Student: Which surface does this antibody Fv cover on its target, the omega subunit of DNA-directed RNA polymerase from Pseudomonadota?

The target sequence is: MARVTVEDCLDNLENRFELVMVASKRARQLAVGGKDAKVEWENDKPTVVALREISAGLIDRSVLEDAEEF

The starting design is: VH: QVQLVQSGGEVKKPGASVKVSCKASGYTDTIYEYSWVRQAPGQGLEWMGWINPDFDLKNYEQKFQGRVTMTTDTSTGTAYMELRSLTSDDTAVYYCARGEVYLRPGSTPGALEVWGQGTTVTVSS VL: DIQLTQSPDSLAVSLGERATINCKSSQSVFYSYNGKDLLAWYQQKPGQPPKLLIYWASNRASGVPDRFSGSGSGTDFTLTISSLQAEDVAVYYCQQDYKDSFTFGGGTKVDIK

Co-folded model of the target and the binder:
């Protein structure tokens, strides 16, 4: 069973394309951008952690406006 | 140059399961989504679901919930679709297809750009 | 879910003439962030898998001849074949993936009159 459902993430984002953009930007922030996760890592890769943050409503599309760290 | 090569056709009895494979060859440089689409004889296209292996995300069409499982093996570049509790209504050609889901210049997000050759599944007693 | 209704179910067009296929969605497929309608068109010839023709309502896929064009926005979309060729005999499908559950139209069979 998937730990994060698309349905849960799309409560906060318009569609899966927006989800992939937001989650990809956030995953980069977590992996190489020096940002702290807002949820426990639980041995998940950065992409899954980003999805869990989005599902929890802790990260939204505004992350796309953050400056690129690298 | 990306090709999706599917496993061969199968004949099944009602109540059985079928697992169709779809091997991607060639270069992968972005985030892809693999869809499964079936077509009964003389009918239109019916979307069954998609899987995004980069994010461990799946979405199944409601009528297949509980009967379908979609998986990927990223080490071999292979996607799988298993359909259980088959009936004669499941007789169809099953296609895998792949589309890019990362918005970037030059991409075709929102389209199934690459299709497999199809796998015929026949369910008969 | 978004339903797609294609019309007509079939049409016959003389060689070199214009063929027009319509697709109506039950709700908007417009994605405001990129300014595109998430509507695609596919061609399927007998015994073959579908082939992508048009994405984002009006963008031709690579290798698709200029005679194929897509237009429309929001809920009303059109595929036009400006000068029908013999190799264009096929069934054409519209498809949306704006929502996380995809839908296809019912298909339009195009024949030569």
């Amino acid at each position: 069973m998937a730990r994060v459902t698309v349905e849960d993430c799309l409560d906060n984002l318009e569609n899966r394309f927006e989800l992939v953009m937001v989650a990809s930007k956030r995953a980069r922030q977590l992996a190489v951008g020096g940002k702290d996760a807002k949820v426990e890592w639980e041995n998940d890769k950065p992409t899954v952690v980003a999805l869990r943050e989005i599902s929890a409503g802790l990260i939204d599309r505004s992350v796309l406006e953050d400056a690129e760290e690298f | 140059q990306v090709q999706l090569v599917q496993s061969g056709g199968e004949v099944k009895k009602p109540g059985a399961s079928v697992k169709v494979s779809c091997k991607a060859s060639g270069y992968t440089d972005t985030i892809y989504e693999y869809s499964w689409v079936r077509q009964a004889p003389g009918q239109g296209l019916e979307w069954m679901g998609w899987i995004n292996p980069d994010f461990d995300l799946k979405n199944y069409e409601q009528k297949f919930q509980g009967r379908v499982t979609m998986t990927t093996d990223t080490s071999t570049g292979t996607a799988y679709m298993e359909l259980r509790s088959l009936t004669s209504d499941d007789t169809a050609v099953y296609y895998c297809a792949r589309g890019e889901v990362y918005l970037r210049p030059g991409s075709t997000p929102g389209a199934l750009e690459v299709w497999g050759q199809g796998t015929t599944v026949t369910v008969s007693s | 879910d978004i339903q797609l209704t294609q019309s007509p179910d079939s049409l016959a067009v003389s060689l070199g003439e214009r063929a027009t296929i319509n697709c109506k969605s039950s709700q908007s497929v417009f994605y405001s962030y990129n300014g595109k309608d998430l509507l695609a068109w596919y061609q399927q010839k007998p015994g073959q898998p579908p082939k992508l023709l048009i994405y984002w309502a009006s963008n031709r896929a690579s290798g698709v001849p200029d005679r194929f064009s897509g237009s429309g926005s929001g809920t009303d979309f059109t595929l036009t074949i400006s000068s029908l060729q013999a190799e264009d005999v096929a069934v054409y499908y519209c498809q949306q993936d704006y929502k996380d559950s995809f839908t296809f139209g019912g298909g339009t069979k195009v024949d030569i009159k």

Tutor: It covers a mostly helical patch with adjoining loops, where hydrophobic Val6, Phe17, Val20 and Leu51 lie among charged Glu14, Arg16 and Lys45. All structures and outcomes here are computed predictions, not laboratory measurements. Numbering runs sequentially along each chain, without an antibody scheme.

Student: What happens with heavy-chain Pro109 to Tyr and light-chain Tyr98 to Ser?

Tutor: This variant comes out ahead in the prediction and becomes the current lead. Tyr109, like the proline, rests against target Phe17, perhaps offering it more surface. Ser98 gives up the tyrosine's hydrogen bond to target Glu14. Neither swap can be credited alone.

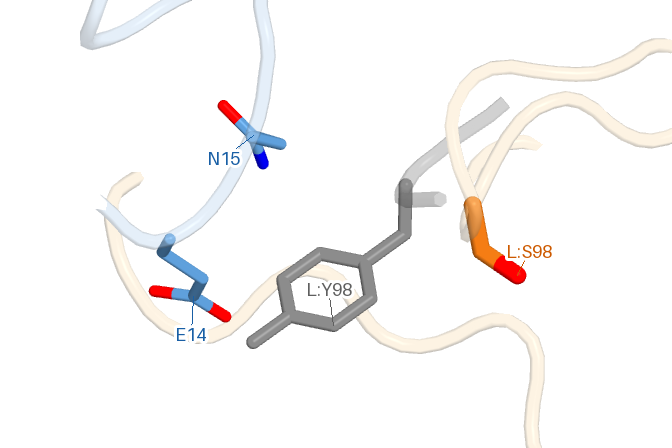
Light-chain Tyr98 to Ser near target Glu14 and Asn15, with the old side chain gray, the new orange and the target's residues blue. The close-ups each come from a single predicted structure, whose polar contacts are dashed; the discussion ignores those that don't recur across predictions.

Student: And heavy-chain Tyr102 to Phe with light-chain Asp97 to Gly?

Tutor: They are expected to hurt badly. Phe102 only grazes target Met21, where the tyrosine sits snugly, and Gly97 loses the salt bridge to target Arg16. Removing that charge partner may be the larger cost.

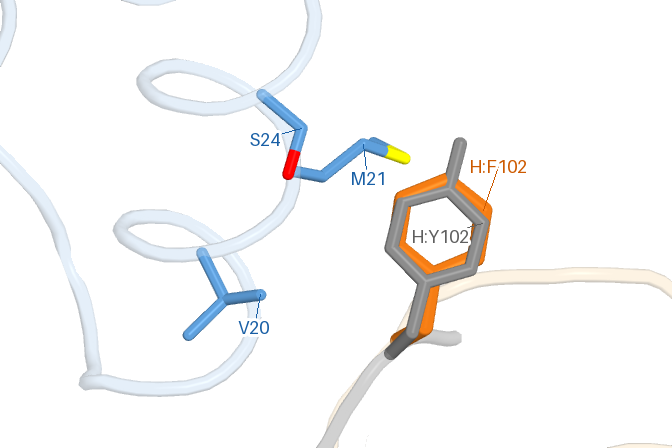
Heavy-chain Tyr102 to Phe beside target Val20, Met21 and Ser24.

Student: What about heavy-chain Asp54 to Asn and Gly110 to Ala?

Tutor: The prediction puts that far behind. Asp54's backbone hydrogen bonds with target Lys45 and Thr47 disappear, as does heavy-chain Pro53's with Lys45, suggesting that the loop shifts. Position 110 merely brushes target Phe17 either way.

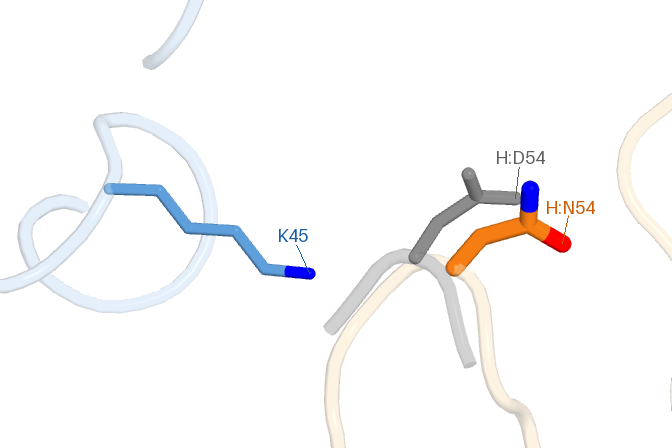
Heavy-chain Asp54 to Asn beside target Lys45.

Student: How do heavy-chain Leu57 to Ile and light-chain Asp97 to Asn fare?

Tutor: They come out far behind. Leu57 reaches target Thr5, Val6 and Leu51, while the differently branched isoleucine keeps only Val6. Asn97 hydrogen-bonds to target Arg16 but, being neutral, cannot preserve the salt bridge.

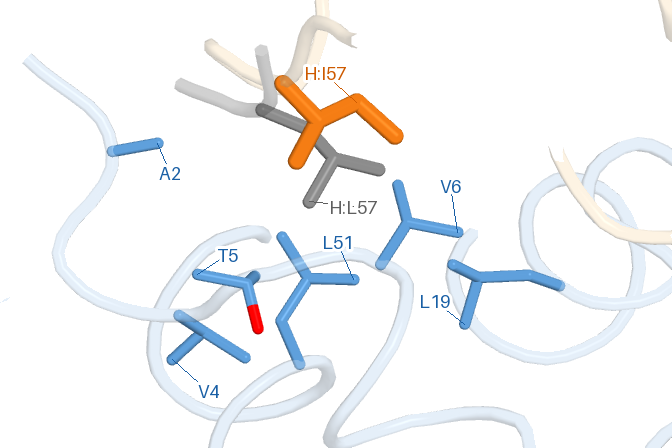
Heavy-chain Leu57 to Ile among target Thr5, Val6 and Leu51.

Student: Suppose light-chain Ser98 goes back to Tyr, with light-chain Asp100 to Asn?

Tutor: That is expected to hurt. Tyr98 regains its hydrogen bond to target Glu14, but Asn100 loses the salt bridge and backbone hydrogen bond that Asp100 makes with target Arg16 in the current lead. The loss plausibly outweighs the gain.

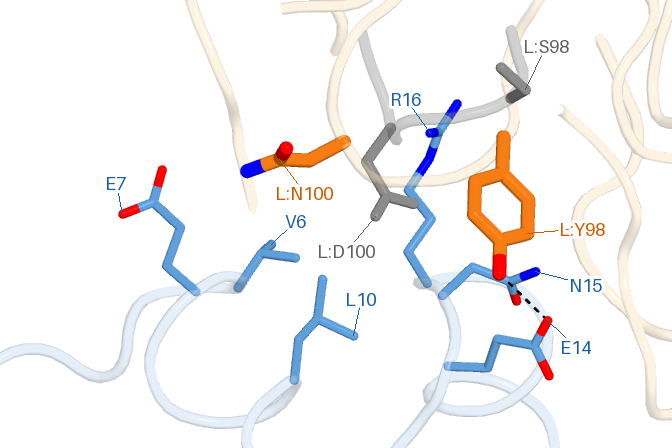
Light-chain Asp100 to Asn and Ser98 to Tyr near target Glu14, Asn15 and Arg16.

Student: What of heavy-chain Asn52 to Leu with light-chain Tyr31 to Asn?

Tutor: The pair comes out ahead, and both join the current lead. Position 52 stays at the fringe of target Val20. Asn31 sheds the ring's close contacts but still hydrogen-bonds to target Asn15. Light-chain Tyr33 now meets target Glu14 and Phe17, and light-chain Asn34 bonds to Asn15. The smaller residue may make room for its neighbours, though the swaps' effects cannot be separated.

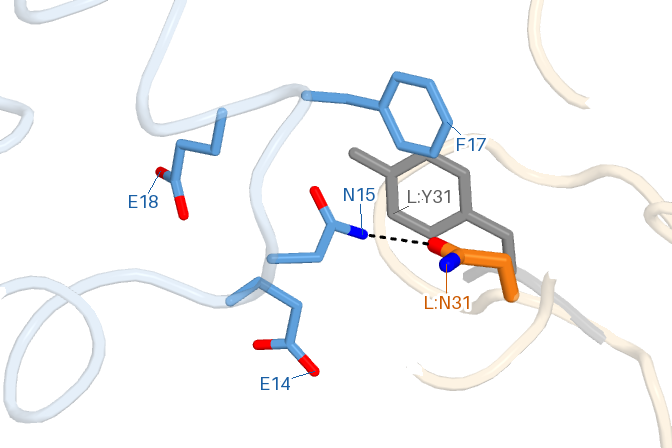
Light-chain Tyr31 to Asn near target Glu14, Asn15, Phe17 and Glu18.

Student: And heavy-chain Trp50 to Phe with Val101 to Leu?

Tutor: This variant falls far behind in the prediction. Both positions keep their partners, and Leu101 adds target Arg16, so their own contacts don't explain it. The cost may be indirect: heavy-chain Glu33 loses its close fit against Arg16, and heavy-chain Asp56 its salt bridge to target Lys45.

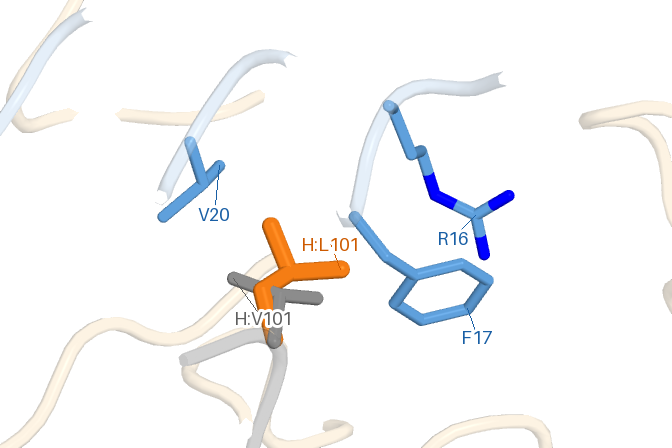
Heavy-chain Val101 to Leu beside target Arg16, Phe17 and Val20.

Student: How about light-chain Asn34 to Leu and Asp100 to Glu?

Tutor: Together they are expected to help, and the current lead takes both. Leu34 drops the hydrogen bond to target Asn15 but stays against Phe17, a natural partner for a hydrophobic side chain. Glu100 retains the salt bridge and backbone hydrogen bond with target Arg16 and, one carbon longer, also reaches Leu10. Either swap could account for the gain.

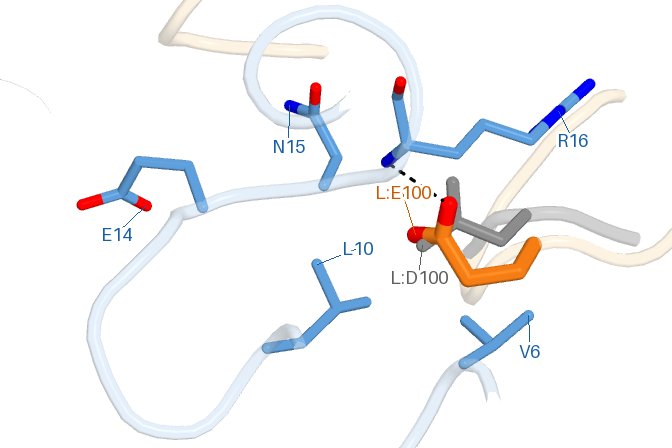
Light-chain Asp100 to Glu near target Leu10, Asn15 and Arg16.

Student: What do heavy-chain Phe55 to Thr and Gly110 to Met do?

Tutor: They come out far behind. The antibody cannot be placed reliably, so the new contacts are unknown. Phe55 nestles among target Val20, Ala23, Thr47 and Leu51, a space threonine may be too small to fill, though the added bulk at 110 could also matter.

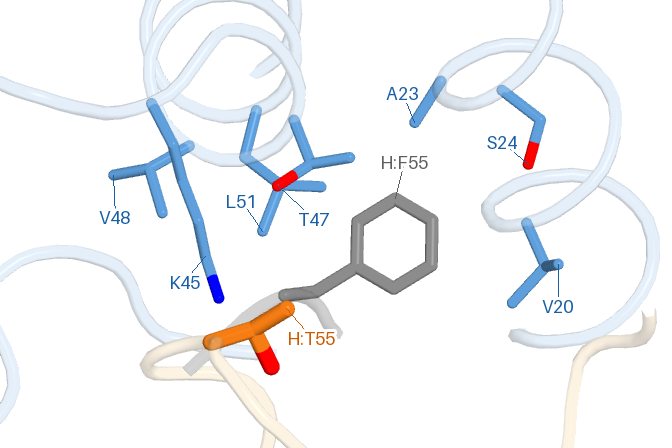
Heavy-chain Phe55 to Thr, overlaid on the current lead's pose, near target Val20, Ala23, Thr47 and Leu51.

Student: And heavy-chain Trp50 to Asn with Asn59 to Thr?

Tutor: These are expected to hurt greatly, and no trustworthy arrangement emerges. Trp50 lies against target Val6 and Arg16, whereas Asn59 hardly meets Val6, so losing the broad ring is the likelier cause.

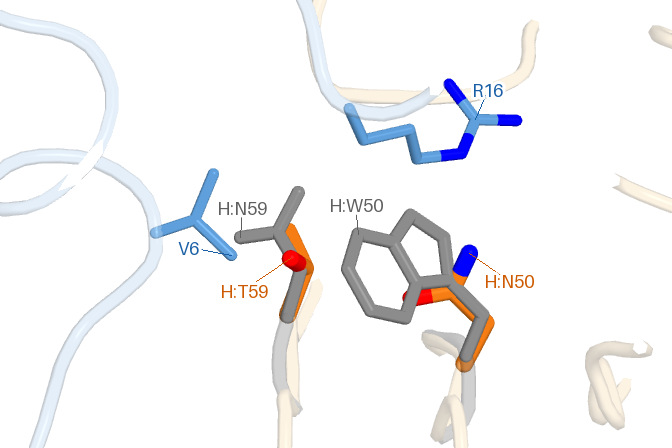
Heavy-chain Trp50 to Asn and Asn59 to Thr, overlaid on the current lead's pose, near target Val6 and Arg16.

Student: What about heavy-chain Phe55 to Met with light-chain Tyr33 to Arg?

Tutor: That lands far behind. Met55 keeps target Val20 and Ala23 but loses Thr47 and Leu51, and its loop loses bonds to Lys45. Arg33 trades the ring's contacts for salt bridges with target Glu14 and Glu18, yet approaches target Arg61, which may repel it.

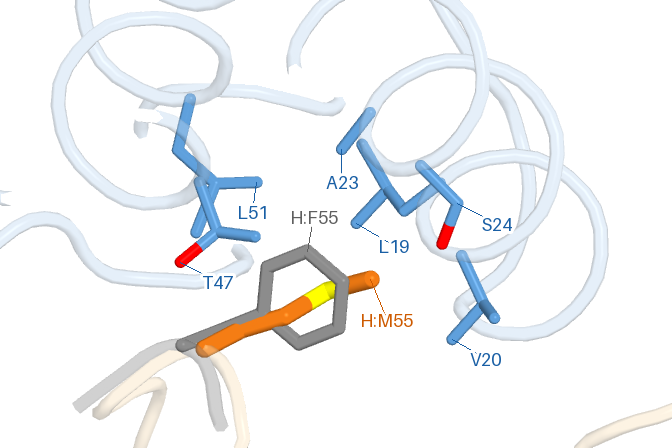
Heavy-chain Phe55 to Met among target Val20, Ala23, Thr47 and Leu51.

Student: How do heavy-chain Val101 to Ile and light-chain Tyr33 to Phe compare?

Tutor: They come out about level, so the current lead stays. Ile101 keeps target Phe17 and Val20 and adds Arg16. Phe33 keeps target Glu14, Asn15 and Glu18 but loses Phe17. Both swaps may be tolerated, or their effects may cancel.

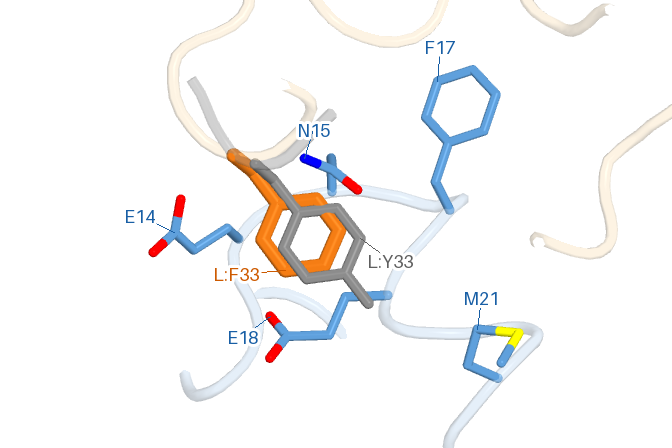
Light-chain Tyr33 to Phe near target Glu14, Asn15, Phe17 and Glu18.

Student: And light-chain Asp97 to Trp with Phe102 to Gln?

Tutor: The prediction leaves them far behind. Trp97 leans on target Arg16 without a salt bridge, Gln102 loses a faint contact with it, and light-chain Glu100 loses its hydrogen bond to that arginine's backbone. Bulk seems a poor substitute for charge here.

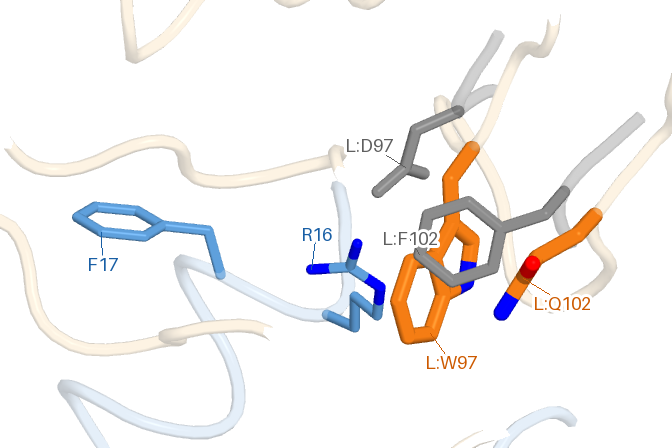
Light-chain Asp97 to Trp and Phe102 to Gln beside target Arg16 and Phe17.

Student: What happens with heavy-chain Phe55 to His and Asn59 to Phe?

Tutor: The variant comes out far behind, with its placement too uncertain to read contacts. Histidine may be too polar for Phe55's largely hydrophobic site, or a ring at 59 may fit poorly near target Val6.

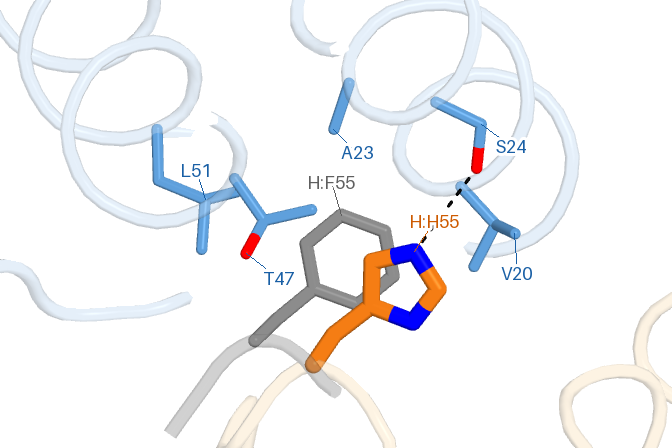
Heavy-chain Phe55 to His near target Val20, Ala23, Thr47 and Leu51.

Student: And heavy-chain Asp56 to Gly with Gly110 to Arg?

Tutor: They are expected to hurt severely. Gly56 loses the salt bridge to target Lys45 and the contact with Val48, and neighbouring backbone bonds to Lys45 go too, perhaps because glycine loosens the loop. Arg110 finds no lasting partner on the target.

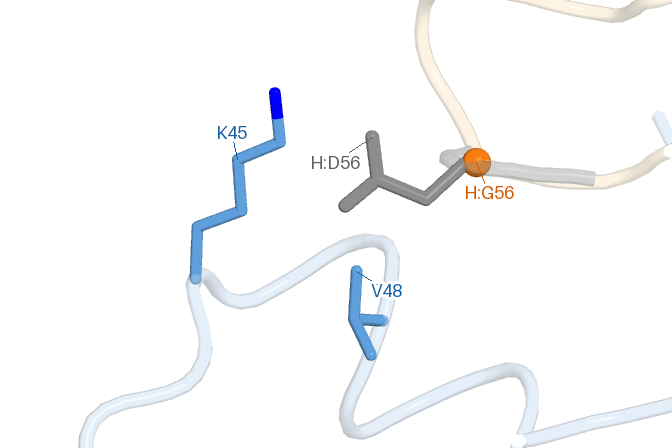
Heavy-chain Asp56 to Gly beside target Lys45 and Val48.

Student: Which design is best overall?

Tutor: The one carrying heavy-chain Asn52 to Leu and Pro109 to Tyr, plus light-chain Tyr31 to Asn, Asn34 to Leu, Tyr98 to Ser and Asp100 to Glu. It comes out far ahead of the start, with a confidently predicted interface.

Its sequence is: VH: QVQLVQSGGEVKKPGASVKVSCKASGYTDTIYEYSWVRQAPGQGLEWMGWILPDFDLKNYEQKFQGRVTMTTDTSTGTAYMELRSLTSDDTAVYYCARGEVYLRPGSTYGALEVWGQGTTVTVSS VL: DIQLTQSPDSLAVSLGERATINCKSSQSVFNSYLGKDLLAWYQQKPGQPPKLLIYWASNRASGVPDRFSGSGSGTDFTLTISSLQAEDVAVYYCQQDSKESFTFGGGTKVDIK

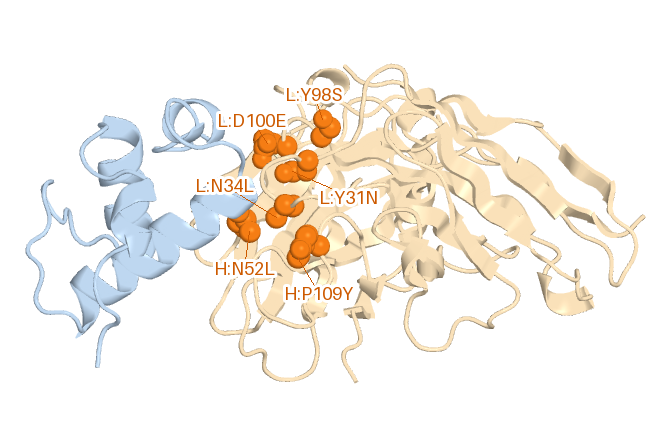
The whole final complex, with the target pale blue, the binder pale orange and side chains that differ from the start as orange spheres.

Student: So what does this target want from a binder?

Tutor: The swaps come in pairs, so lessons about single positions are inferences. The predictions favor acids around target Arg16: light-chain Asp97 and Glu100, alongside the unvaried heavy-chain Glu33. In the heavy chain, they favor Phe55 and Leu57 against the hydrophobic surface around target Leu51, the large Trp50 over target Val6 and Arg16, and Asp54 and Asp56 by target Lys45. Around target Phe17 they favor aromatic or aliphatic side chains, such as heavy-chain Tyr109 and light-chain Leu34. They argue against neutralizing those acids, shrinking Trp50, or replacing Phe55 or Leu57. Every variant that enlarges heavy-chain Gly110 also falls far behind, though its partner swap may be responsible.